The starting design is an antibody Fv that sits against a helix and the following loop of a ubiquitin-like domain-containing protein from the Solanaceae. All structures and effects on binding here are inferred by computation, not observed.

Target: MAGGPRIRIKVESPTSKFYTEVRGNSTVKELMKIIIKVWGDEYMSVYHKSTKMKSDQPLSAYHIKDGSIVKIKIFAEPPDEPPQRPTWTRQPLASGHST

Starting design: VH: QVQLQQSAAELARPGASVKMSCKASGYNIKYRSIHWVKQRPGQGLEWIGYILPSYDMTEYNQNFKDKTTLTADKSSSTAYMQLNSLTSEDSAVYYCARQGRGNKLDYWGQGTLVTVSA VL: DIVLTQSPASLAVSLGQRATISCRASESVNLPGRNRLNWFQQTPGQPPKLLIYGASNLHSGVPARFSGSGSGTDFSLNIHPMEEDDTAMYFCQQNLDMRITFGGGTKLEIK

Predicted complex (target, then binder):
Amino acid sequence: MAGGPRIRIKVESPTSKFYTEVRGNSTVKELMKIIIKVWGDEYMSVYHKSTKMKSDQPLSAYHIKDGSIVKIKIFAEPPDEPPQRPTWTRQPLASGHST
Amino acid sequence: QVQLQQSAAELARPGASVKMSCKASGYNIKYRSIHWVKQRPGQGLEWIGYILPSYDMTEYNQNFKDKTTLTADKSSSTAYMQLNSLTSEDSAVYYCARQGRGNKLDYWGQGTLVTVSA
Amino acid sequence: DIVLTQSPASLAVSLGQRATISCRASESVNLPGRNRLNWFQQTPGQPPKLLIYGASNLHSGVPARFSGSGSGTDFSLNIHPMEEDDTAMYFCQQNLDMRITFGGGTKLEIK
């Protein structure tokens, strides 16, 4: 079949889920665009089992097939309200790497 | 403190193009979509489209699909909107707005006035 | 496109009284447990200011006299008690799937 068959997958977040169809040769990026439109959360990682998927890779590289589950993890980001910043600016202290 | 600073007012002739900017500070532009909104004098709000830089993702209102181009430069933390083939109908204030968590437009630029006159 | 119809187009309310603005969507803006309808205030010469998101959630820094209600297709913004600073235009806005539409606006002023 040209383009590969459509597969139905389940997308899970910590609090919600939905089902969608994609072609097996779709990229992870294409799946992430679908998730963003459904949930509107731009700051996520997607996982199949324990493997974090790279956005430029095809879903097939992660063995995603009909009935597979993709889980999302929301990235930590600053609060929707900006933090109060001091009126002074300092260079950060050198990062402490123990030797 | 999140802030969106828009470029200065534009005066243009019919048929020309203008490109305006929306510079973001206080957050990382690549992780939040920027929406663009048109408002003609004394009129309501009209959605133009959005850009989400992390995914090179854009969508346009059908009415603006052939009129506008949305881009972003992540290194300068700046979103851009180009308007082409200007007519008097394009005379308006144009806002950029950030989409925050929960699908809310929580921060807005001050607007860029575009005036198209012969 | 999801059409948002606001009513009334203009409204005059006495200080201390209740102002109620309605917004009706042509299609449901509800994903289960999530109404993707927001409310904005706009004073002349200023950008819109977010008041309410998700139909009923008060945005940070917005006074508690503002409240939102509704689900699916029918939504309301309430202002009680009405204060002088509340004279403005008010817009509902849906963002179900990142393709935004706005209501036509309601002009609110002191009677």

Numbering runs sequentially along each chain. Binder residues are marked heavy or light, and all others belong to the target.

Heavy Leu52, Tyr55 and Met57 and light Met98 gather around Ile36 on the helix. Heavy Asp56 and Glu59 form salt bridges with Lys29 and Lys37. Light Asp97 also touches Lys37, and light Arg36 hydrogen-bonds to the Val38 backbone. In the loop, Tyr43 lies against heavy Tyr31 and Arg32, hydrogen-bonding to the latter.

## Variant 1

What is the verdict on heavy Arg101Ser together with light Arg36Pro?

Prediction: Favourable, with improved binding. In CDR-H3, heavy Arg101 only grazes Ile74 and Phe75, whereas serine hydrogen-bonds to Glu42. Light Pro36 gives up the bond to the Val38 backbone, and the binder repositions. This variant cannot apportion credit between the edits, and both enter the running best.

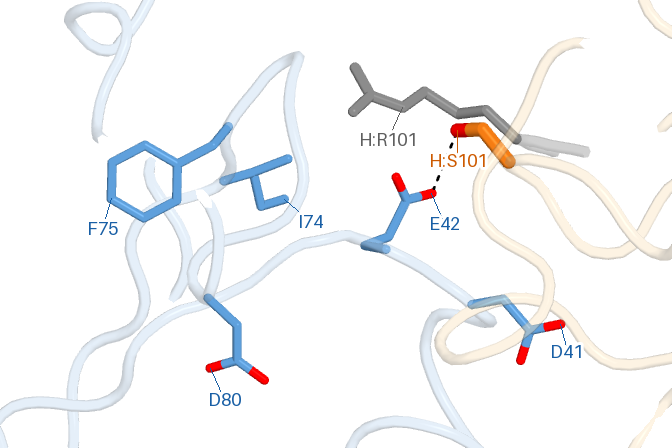
Heavy Arg101Ser near Glu42, Ile74 and Phe75, with the old side chain gray, the new one orange and target residues blue. Throughout, dashed lines are the polar contacts of just the one model drawn; the text goes by what most predictions agree on, which may be fewer bonds.

## Variant 2

Is the heavy Gly102Gln variant expected to keep, gain or lose binding?

Prediction: Likely to keep it. This position bonds to Glu42 through its backbone, which glutamine can do as well as glycine. Neighbouring heavy Ser101 loses its own bond to Glu42, at no evident net cost. The running best retains glycine.

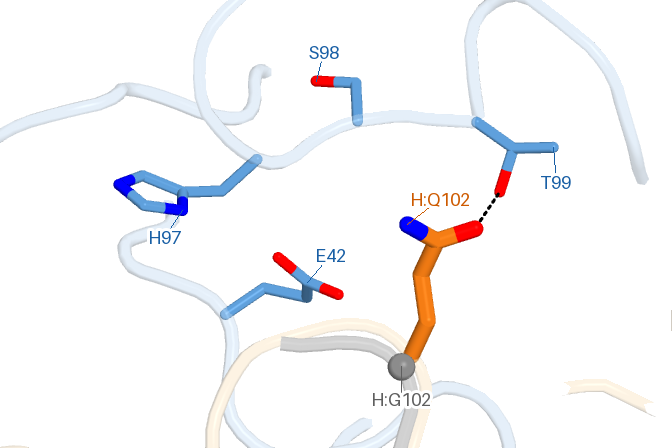
Heavy Gly102Gln near Glu42.

## Variant 3

Is the heavy Ser101Arg variant predicted to bind worse?

Prediction: Yes, worse. The restored arginine lies against Glu42 and forms a salt bridge in place of serine's hydrogen bond. Opposite charges look attractive, but a long, flexible side chain may cost more to accommodate than the pairing returns. Serine stays, and probably accounts for at least part of the gain in variant 1.

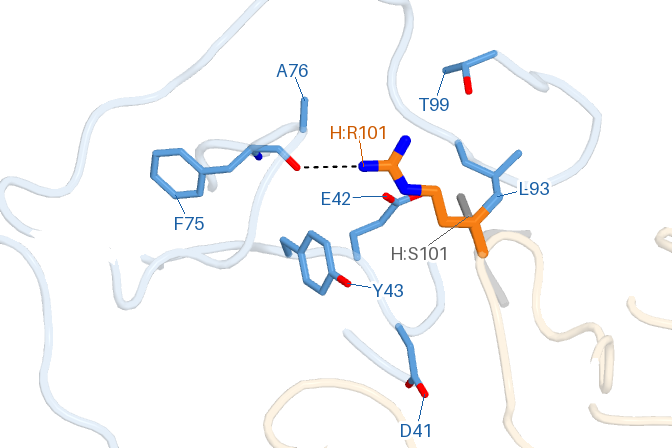
Heavy Ser101Arg near Asp41, Glu42 and Tyr43.

## Variant 4

Does heavy Tyr31Glu hurt or help binding?

Prediction: It hurts greatly. The tyrosine in CDR-H1 rests against Tyr43 and Pro78, while the glutamate variant cannot be placed reliably on the target. A charged carboxylate is presumably a poor substitute for a broad ring against these cyclic side chains. The edit is dropped.

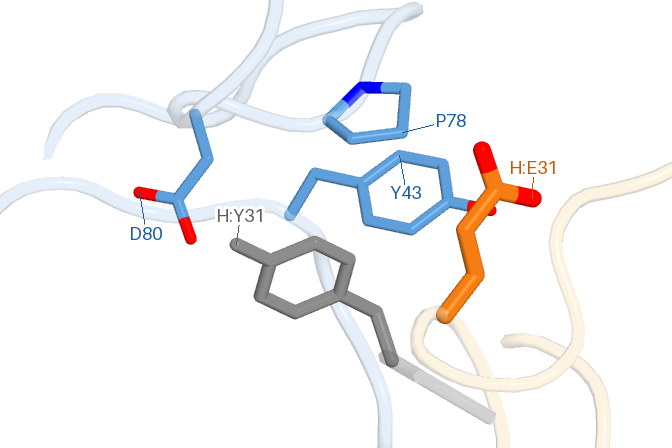
Heavy Tyr31Glu, overlaid on the earlier design's pose, near Tyr43, Pro78 and Asp80.

## Variant 5

What is the verdict on heavy Arg32Ile?

Prediction: Unfavourable, with far weaker binding. The arginine lies along Asp41 and Tyr43, hydrogen-bonding to the backbone of the first and to the second. With isoleucine, no dependable arrangement of the complex emerges, plausibly because it lacks both the reach and the hydrogen-bond donors. Arginine stays.

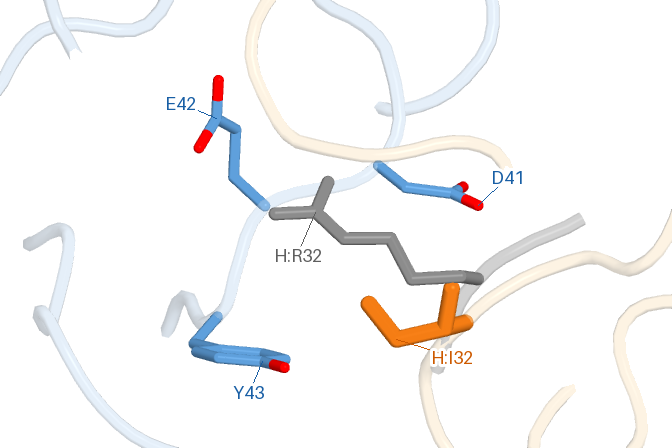
Heavy Arg32Ile near Asp41, Glu42 and Tyr43.

## Variant 6

Should the heavy Leu52Met variant keep, gain or lose binding?

Prediction: Likely to lose a great deal. This CDR-H2 leucine nestles against Ile36, and methionine leaves the binder's placement uncertain. Both are hydrophobic, so leucine's compact, branched shape may be what matters. The edit is discarded.

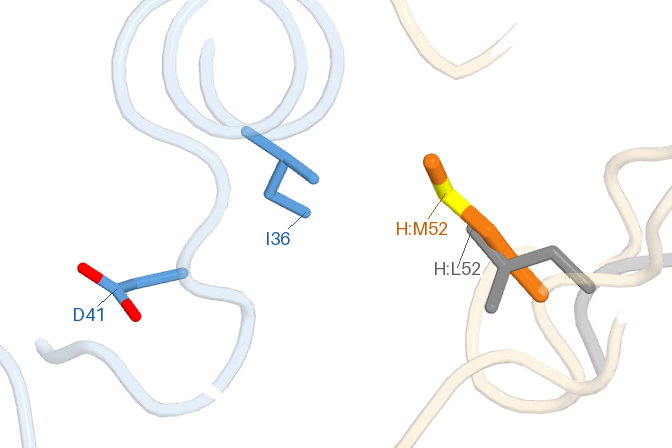
Heavy Leu52Met near Ile36 and Asp41.

## Variant 7

Is the heavy Met57Thr variant expected to bind worse?

Prediction: Yes, much worse. Methionine lies against Lys33 and Lys37, whose long hydrocarbon stems offer a nonpolar surface despite their charged tips. Threonine is probably too short and polar to cover it, and the variant finds no convincing fit. Methionine stays.

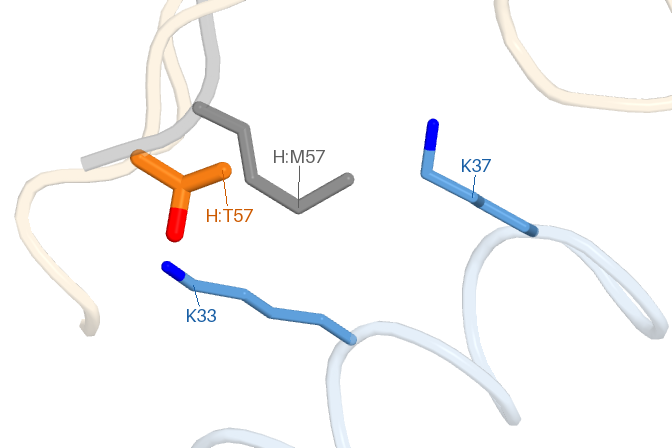
Heavy Met57Thr near Lys33 and Lys37.

## Variant 8

Does heavy Ser54Gln help or hurt binding?

Prediction: It helps. Serine only brushes Lys29, and glutamine makes no lasting contact with the target, so direct contacts do not explain the gain. Adjacent heavy Tyr55 now also leans on Lys33, which suggests a subtle adjustment of CDR-H2. Heavy Gln54 joins the running best.

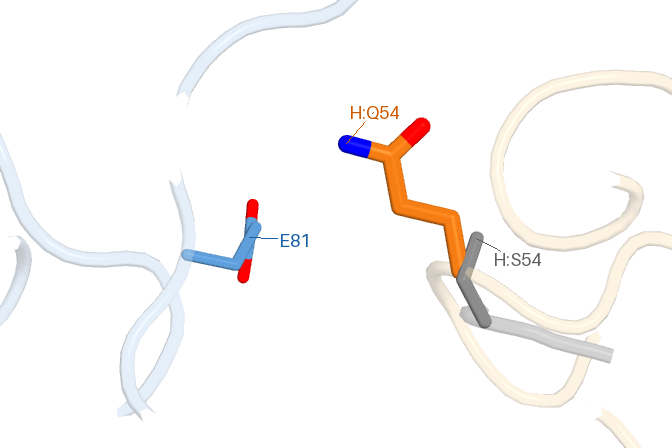
Heavy Ser54Gln, shown with Glu81.

## Variant 9

What is the verdict on heavy Arg32Ser combined with light Leu31Asp?

Prediction: Unfavourable, with much weaker binding. Heavy Ser32 still hydrogen-bonds to Tyr43 but loses arginine's packing and its bond to the Asp41 backbone. Light residue 31 skims Val38 either way. As the binder moves, light Met98 meets Asp41 and heavy Tyr55 leaves Lys33. Variant 5 makes the missing arginine the likelier cause, although the edits are not separated here. Neither is kept.

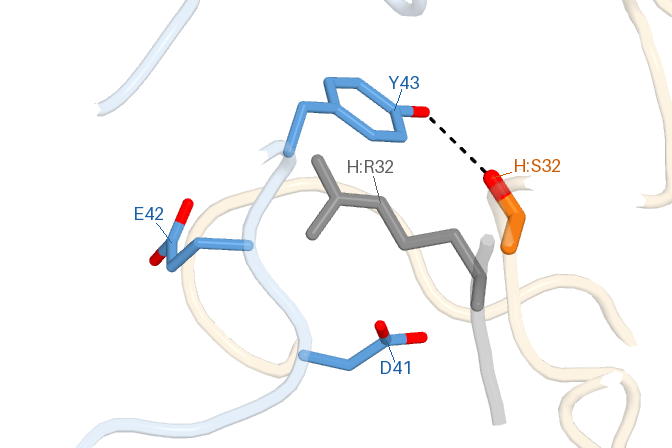
Heavy Arg32Ser near Asp41, Glu42 and Tyr43.

## Variant 10

Is the heavy Ser101Glu variant expected to keep, gain or lose binding?

Prediction: Likely to lose it by a wide margin. Serine's hydrogen bond to Glu42 gives way to a glancing contact. Glutamate brings negative charge to a loop that already carries Asp41 and Glu42, so repulsion is a reasonable explanation. The running best is unchanged.

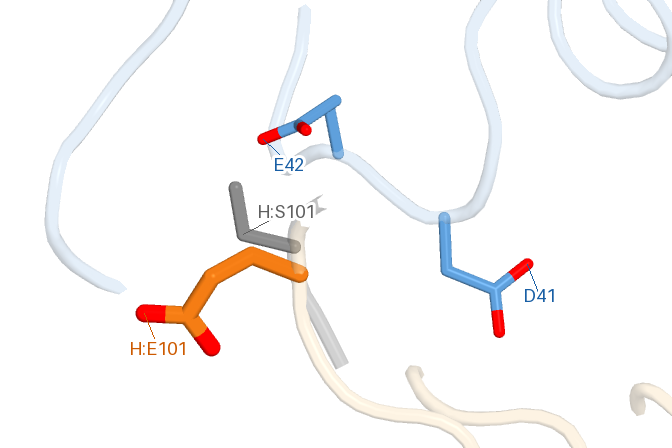
Heavy Ser101Glu near Asp41 and Glu42.

## Variant 11

Is the light Arg34Gly variant predicted to bind worse?

Prediction: No, about equally. This CDR-L1 arginine hydrogen-bonds to the Val38 backbone, while glycine has no consistent contact. The bond apparently adds little in this setting, perhaps because water can replace it. Arginine remains in the running best.

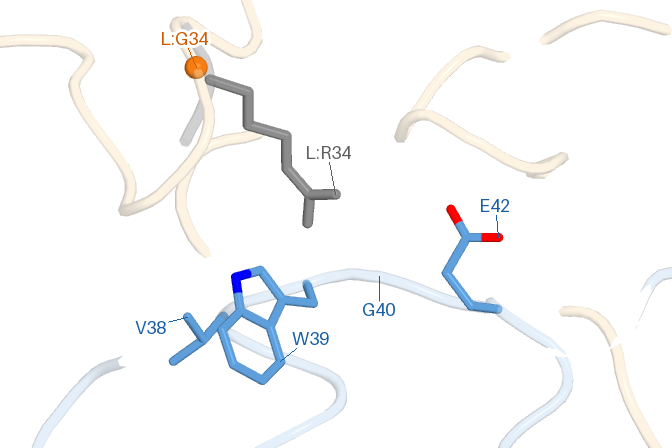
Light Arg34Gly near Val38, Trp39, Gly40 and Glu42.

## Variant 12

Does heavy Tyr55Arg hurt or help binding?

Prediction: It hurts. Tyrosine spreads across Lys29, Met32, Lys33 and Ile36, but arginine retains only Met32. Heavy Leu52 picks up Asp41, and light Arg34 loses its bond to Val38. A flat ring seems to cover this helix face better than a positive side chain among lysines. Tyrosine stays.

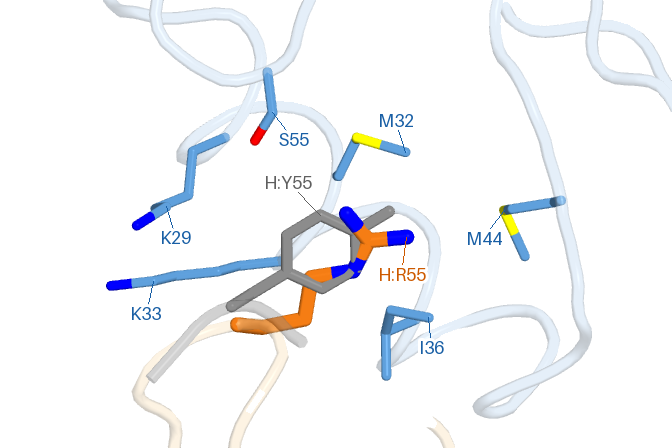
Heavy Tyr55Arg near Lys29, Met32, Lys33 and Ile36.

## Variant 13

What is the verdict on heavy Ser101Ala?

Prediction: Unfavourable, with weaker binding. Alanine is essentially serine without the hydroxyl, and the hydrogen bond to Glu42 dwindles to a faint touch. Small size alone therefore seems insufficient, although variant 2 shows that losing this bond does not always carry a net cost. Serine is retained.

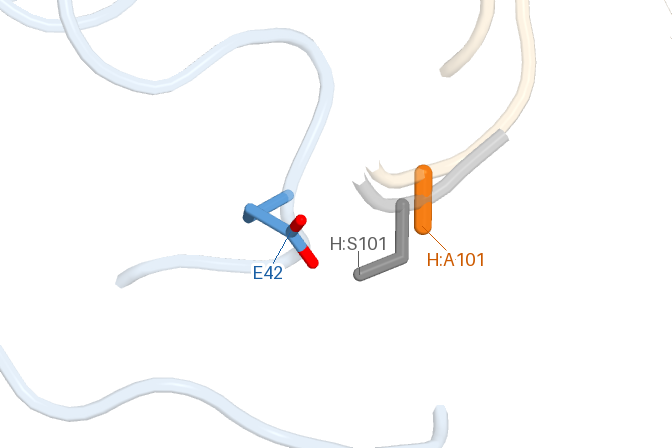
Heavy Ser101Ala beside Glu42.

## Variant 14

Should the heavy Tyr31Val variant keep, gain or lose binding?

Prediction: Likely to lose much of it. In the running best, tyrosine reaches Tyr43, Pro78, Pro79 and Glu81, whereas valine touches only Tyr43. The binder settles differently, and light Arg34 lets go of Val38. Taken with the glutamate variant, this points to a need for a large ring, beyond simple hydrophobicity. The edit is dropped.

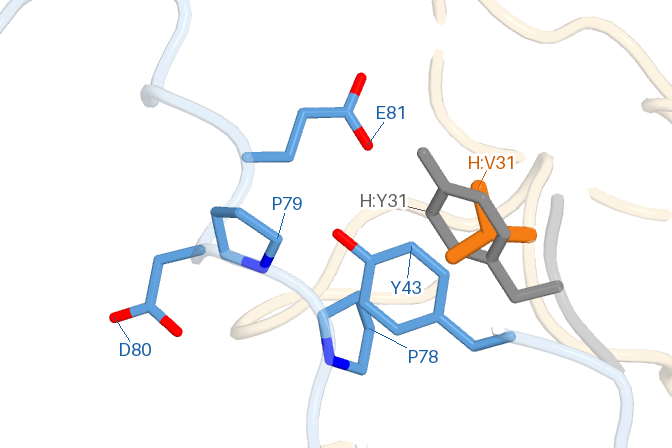
Heavy Tyr31Val near Tyr43, Pro78, Pro79 and Glu81.

## Variant 15

With heavy Gln54 now present, is the heavy Ser101Arg variant expected to bind worse?

Prediction: Yes, far worse. Arginine trades serine's bond to Glu42 for packing and a salt bridge with Asp41. The binder is displaced, parting heavy Tyr55 from Lys33, heavy Gln99 from Asp41 and the heavy Gly102 backbone from Glu42. The bulky side chain appears to find its charge partner at the expense of the surrounding fit. Serine stays.

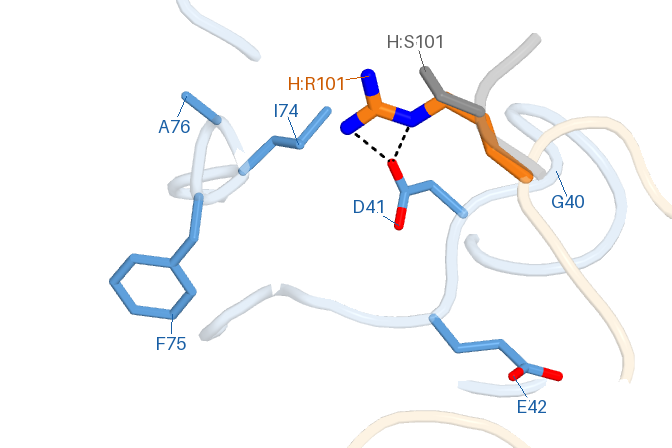
Heavy Ser101Arg near Gly40, Asp41 and Glu42.

## Variant 16

Does pairing heavy Glu59Asp with heavy Ser101Asp help or hurt binding?

Prediction: It hurts severely. Heavy Glu59 forms a salt bridge with Lys37 and heavy Ser101 bonds to Glu42, but the edited binder has no trustworthy placement. The shorter acid at 59 may fall short of the lysine, and an acid at 101 may repel the loop. Either could be responsible, and neither is carried forward.

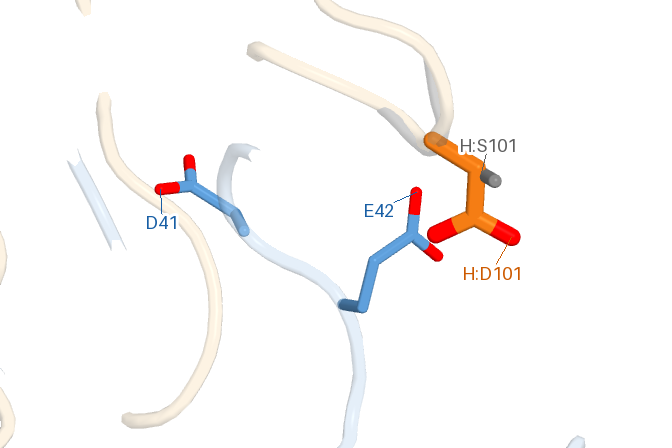
Heavy Ser101Asp, overlaid on the earlier design's pose, near Asp41 and Glu42.

## Variant 17

What is the verdict on light Leu31Asn?

Prediction: Favourable, with improved binding. Leucine only skims Val38, whereas asparagine hydrogen-bonds to its backbone. Light Arg34 leaves that backbone and settles against Glu42 in a salt bridge. The amide plausibly suits the exposed backbone at the helix end while freeing the arginine for an acidic partner. Light Asn31 enters the running best.

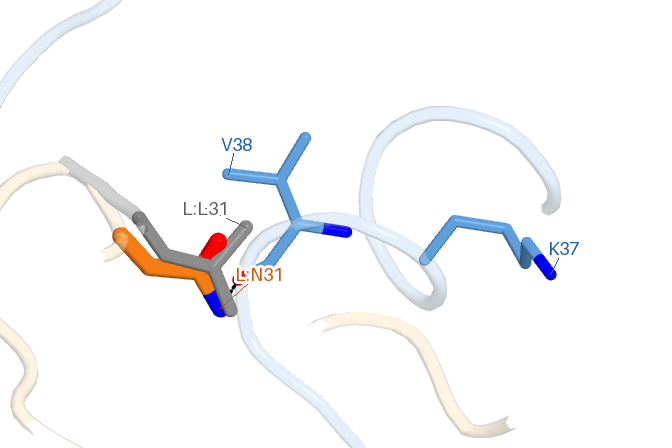
Light Leu31Asn near Lys37 and Val38.

## Variant 18

Is the variant with heavy Leu52Thr and heavy Gly100Ser expected to keep, gain or lose binding?

Prediction: Likely to lose a great deal. Heavy Thr52 gives up Ile36 and merely grazes Asp41, as heavy residue 100 does before and after its edit. Also lost are the heavy Asp56 salt bridge to Lys29, light Arg34's packing against Glu42 and the light Asp97 backbone bond to Lys37. Variant 6 casts suspicion on replacing the leucine, but heavy Ser100 may contribute. Both edits are discarded.

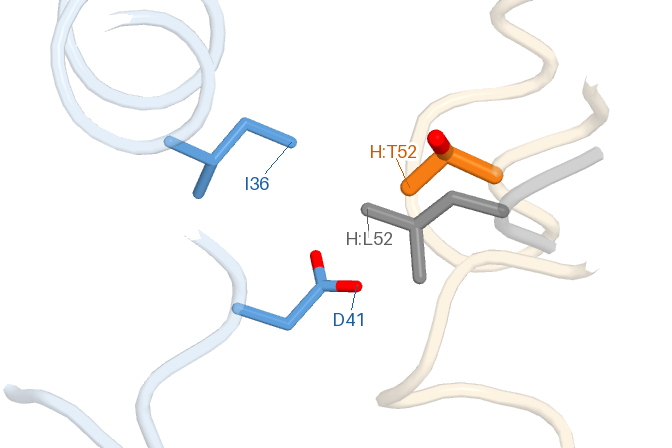
Heavy Leu52Thr near Ile36 and Asp41.

## What this target wants

The overall best is variant 17, carrying heavy Ser54Gln and Arg101Ser with light Leu31Asn and Arg36Pro. It is predicted to bind far better than the starting design, and its interface is modelled with confidence.

Final design: VH: QVQLQQSAAELARPGASVKMSCKASGYNIKYRSIHWVKQRPGQGLEWIGYILPQYDMTEYNQNFKDKTTLTADKSSSTAYMQLNSLTSEDSAVYYCARQGSGNKLDYWGQGTLVTVSA VL: DIVLTQSPASLAVSLGQRATISCRASESVNNPGRNPLNWFQQTPGQPPKLLIYGASNLHSGVPARFSGSGSGTDFSLNIHPMEEDDTAMYFCQQNLDMRITFGGGTKLEIK

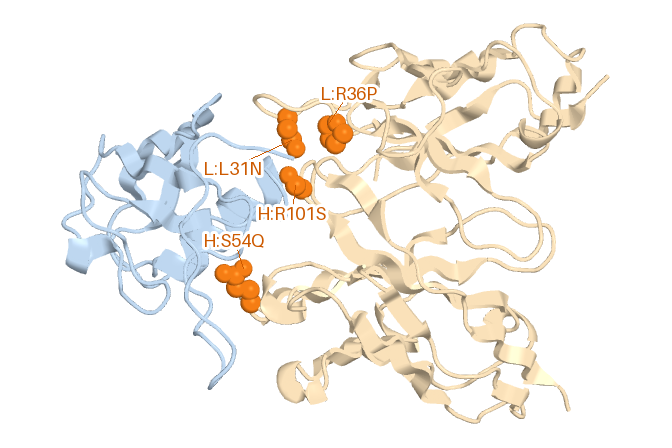
The final complex, with the target pale blue, the binder pale orange and side chains that differ from the start as orange spheres.

Along the helix, the predictions favour well-fitted nonpolar surfaces: branched heavy Leu52 against Ile36, aromatic heavy Tyr55 across the face, and long heavy Met57 over the lysine stems. Heavy Asp56 and Glu59 complement Lys29 and Lys37, though neither is tested alone.

At the acidic loop, they favour hydrogen-bond donors of the appropriate length. Heavy Arg32 reaches Asp41 and Tyr43, while heavy 101 does best with small, neutral serine beside Glu42. Heavy Tyr31 supplies a broad ring against Tyr43 and Pro78.

At the helix end, they favour light Asn31 bonding to the Val38 backbone. Nearby, light Pro32 rests against Phe18 and Val38, and light Arg34 engages Trp39 and Glu42, although that arginine seems dispensable before light Asn31 arrives.

The predictions argue against replacing heavy Tyr31, Arg32, Tyr55 or Met57 with side chains that lose their reach or coverage, and against even a conservative swap at heavy Leu52. They also disfavour acid or bulk at heavy 101, where a new salt bridge does not make up for losing serine.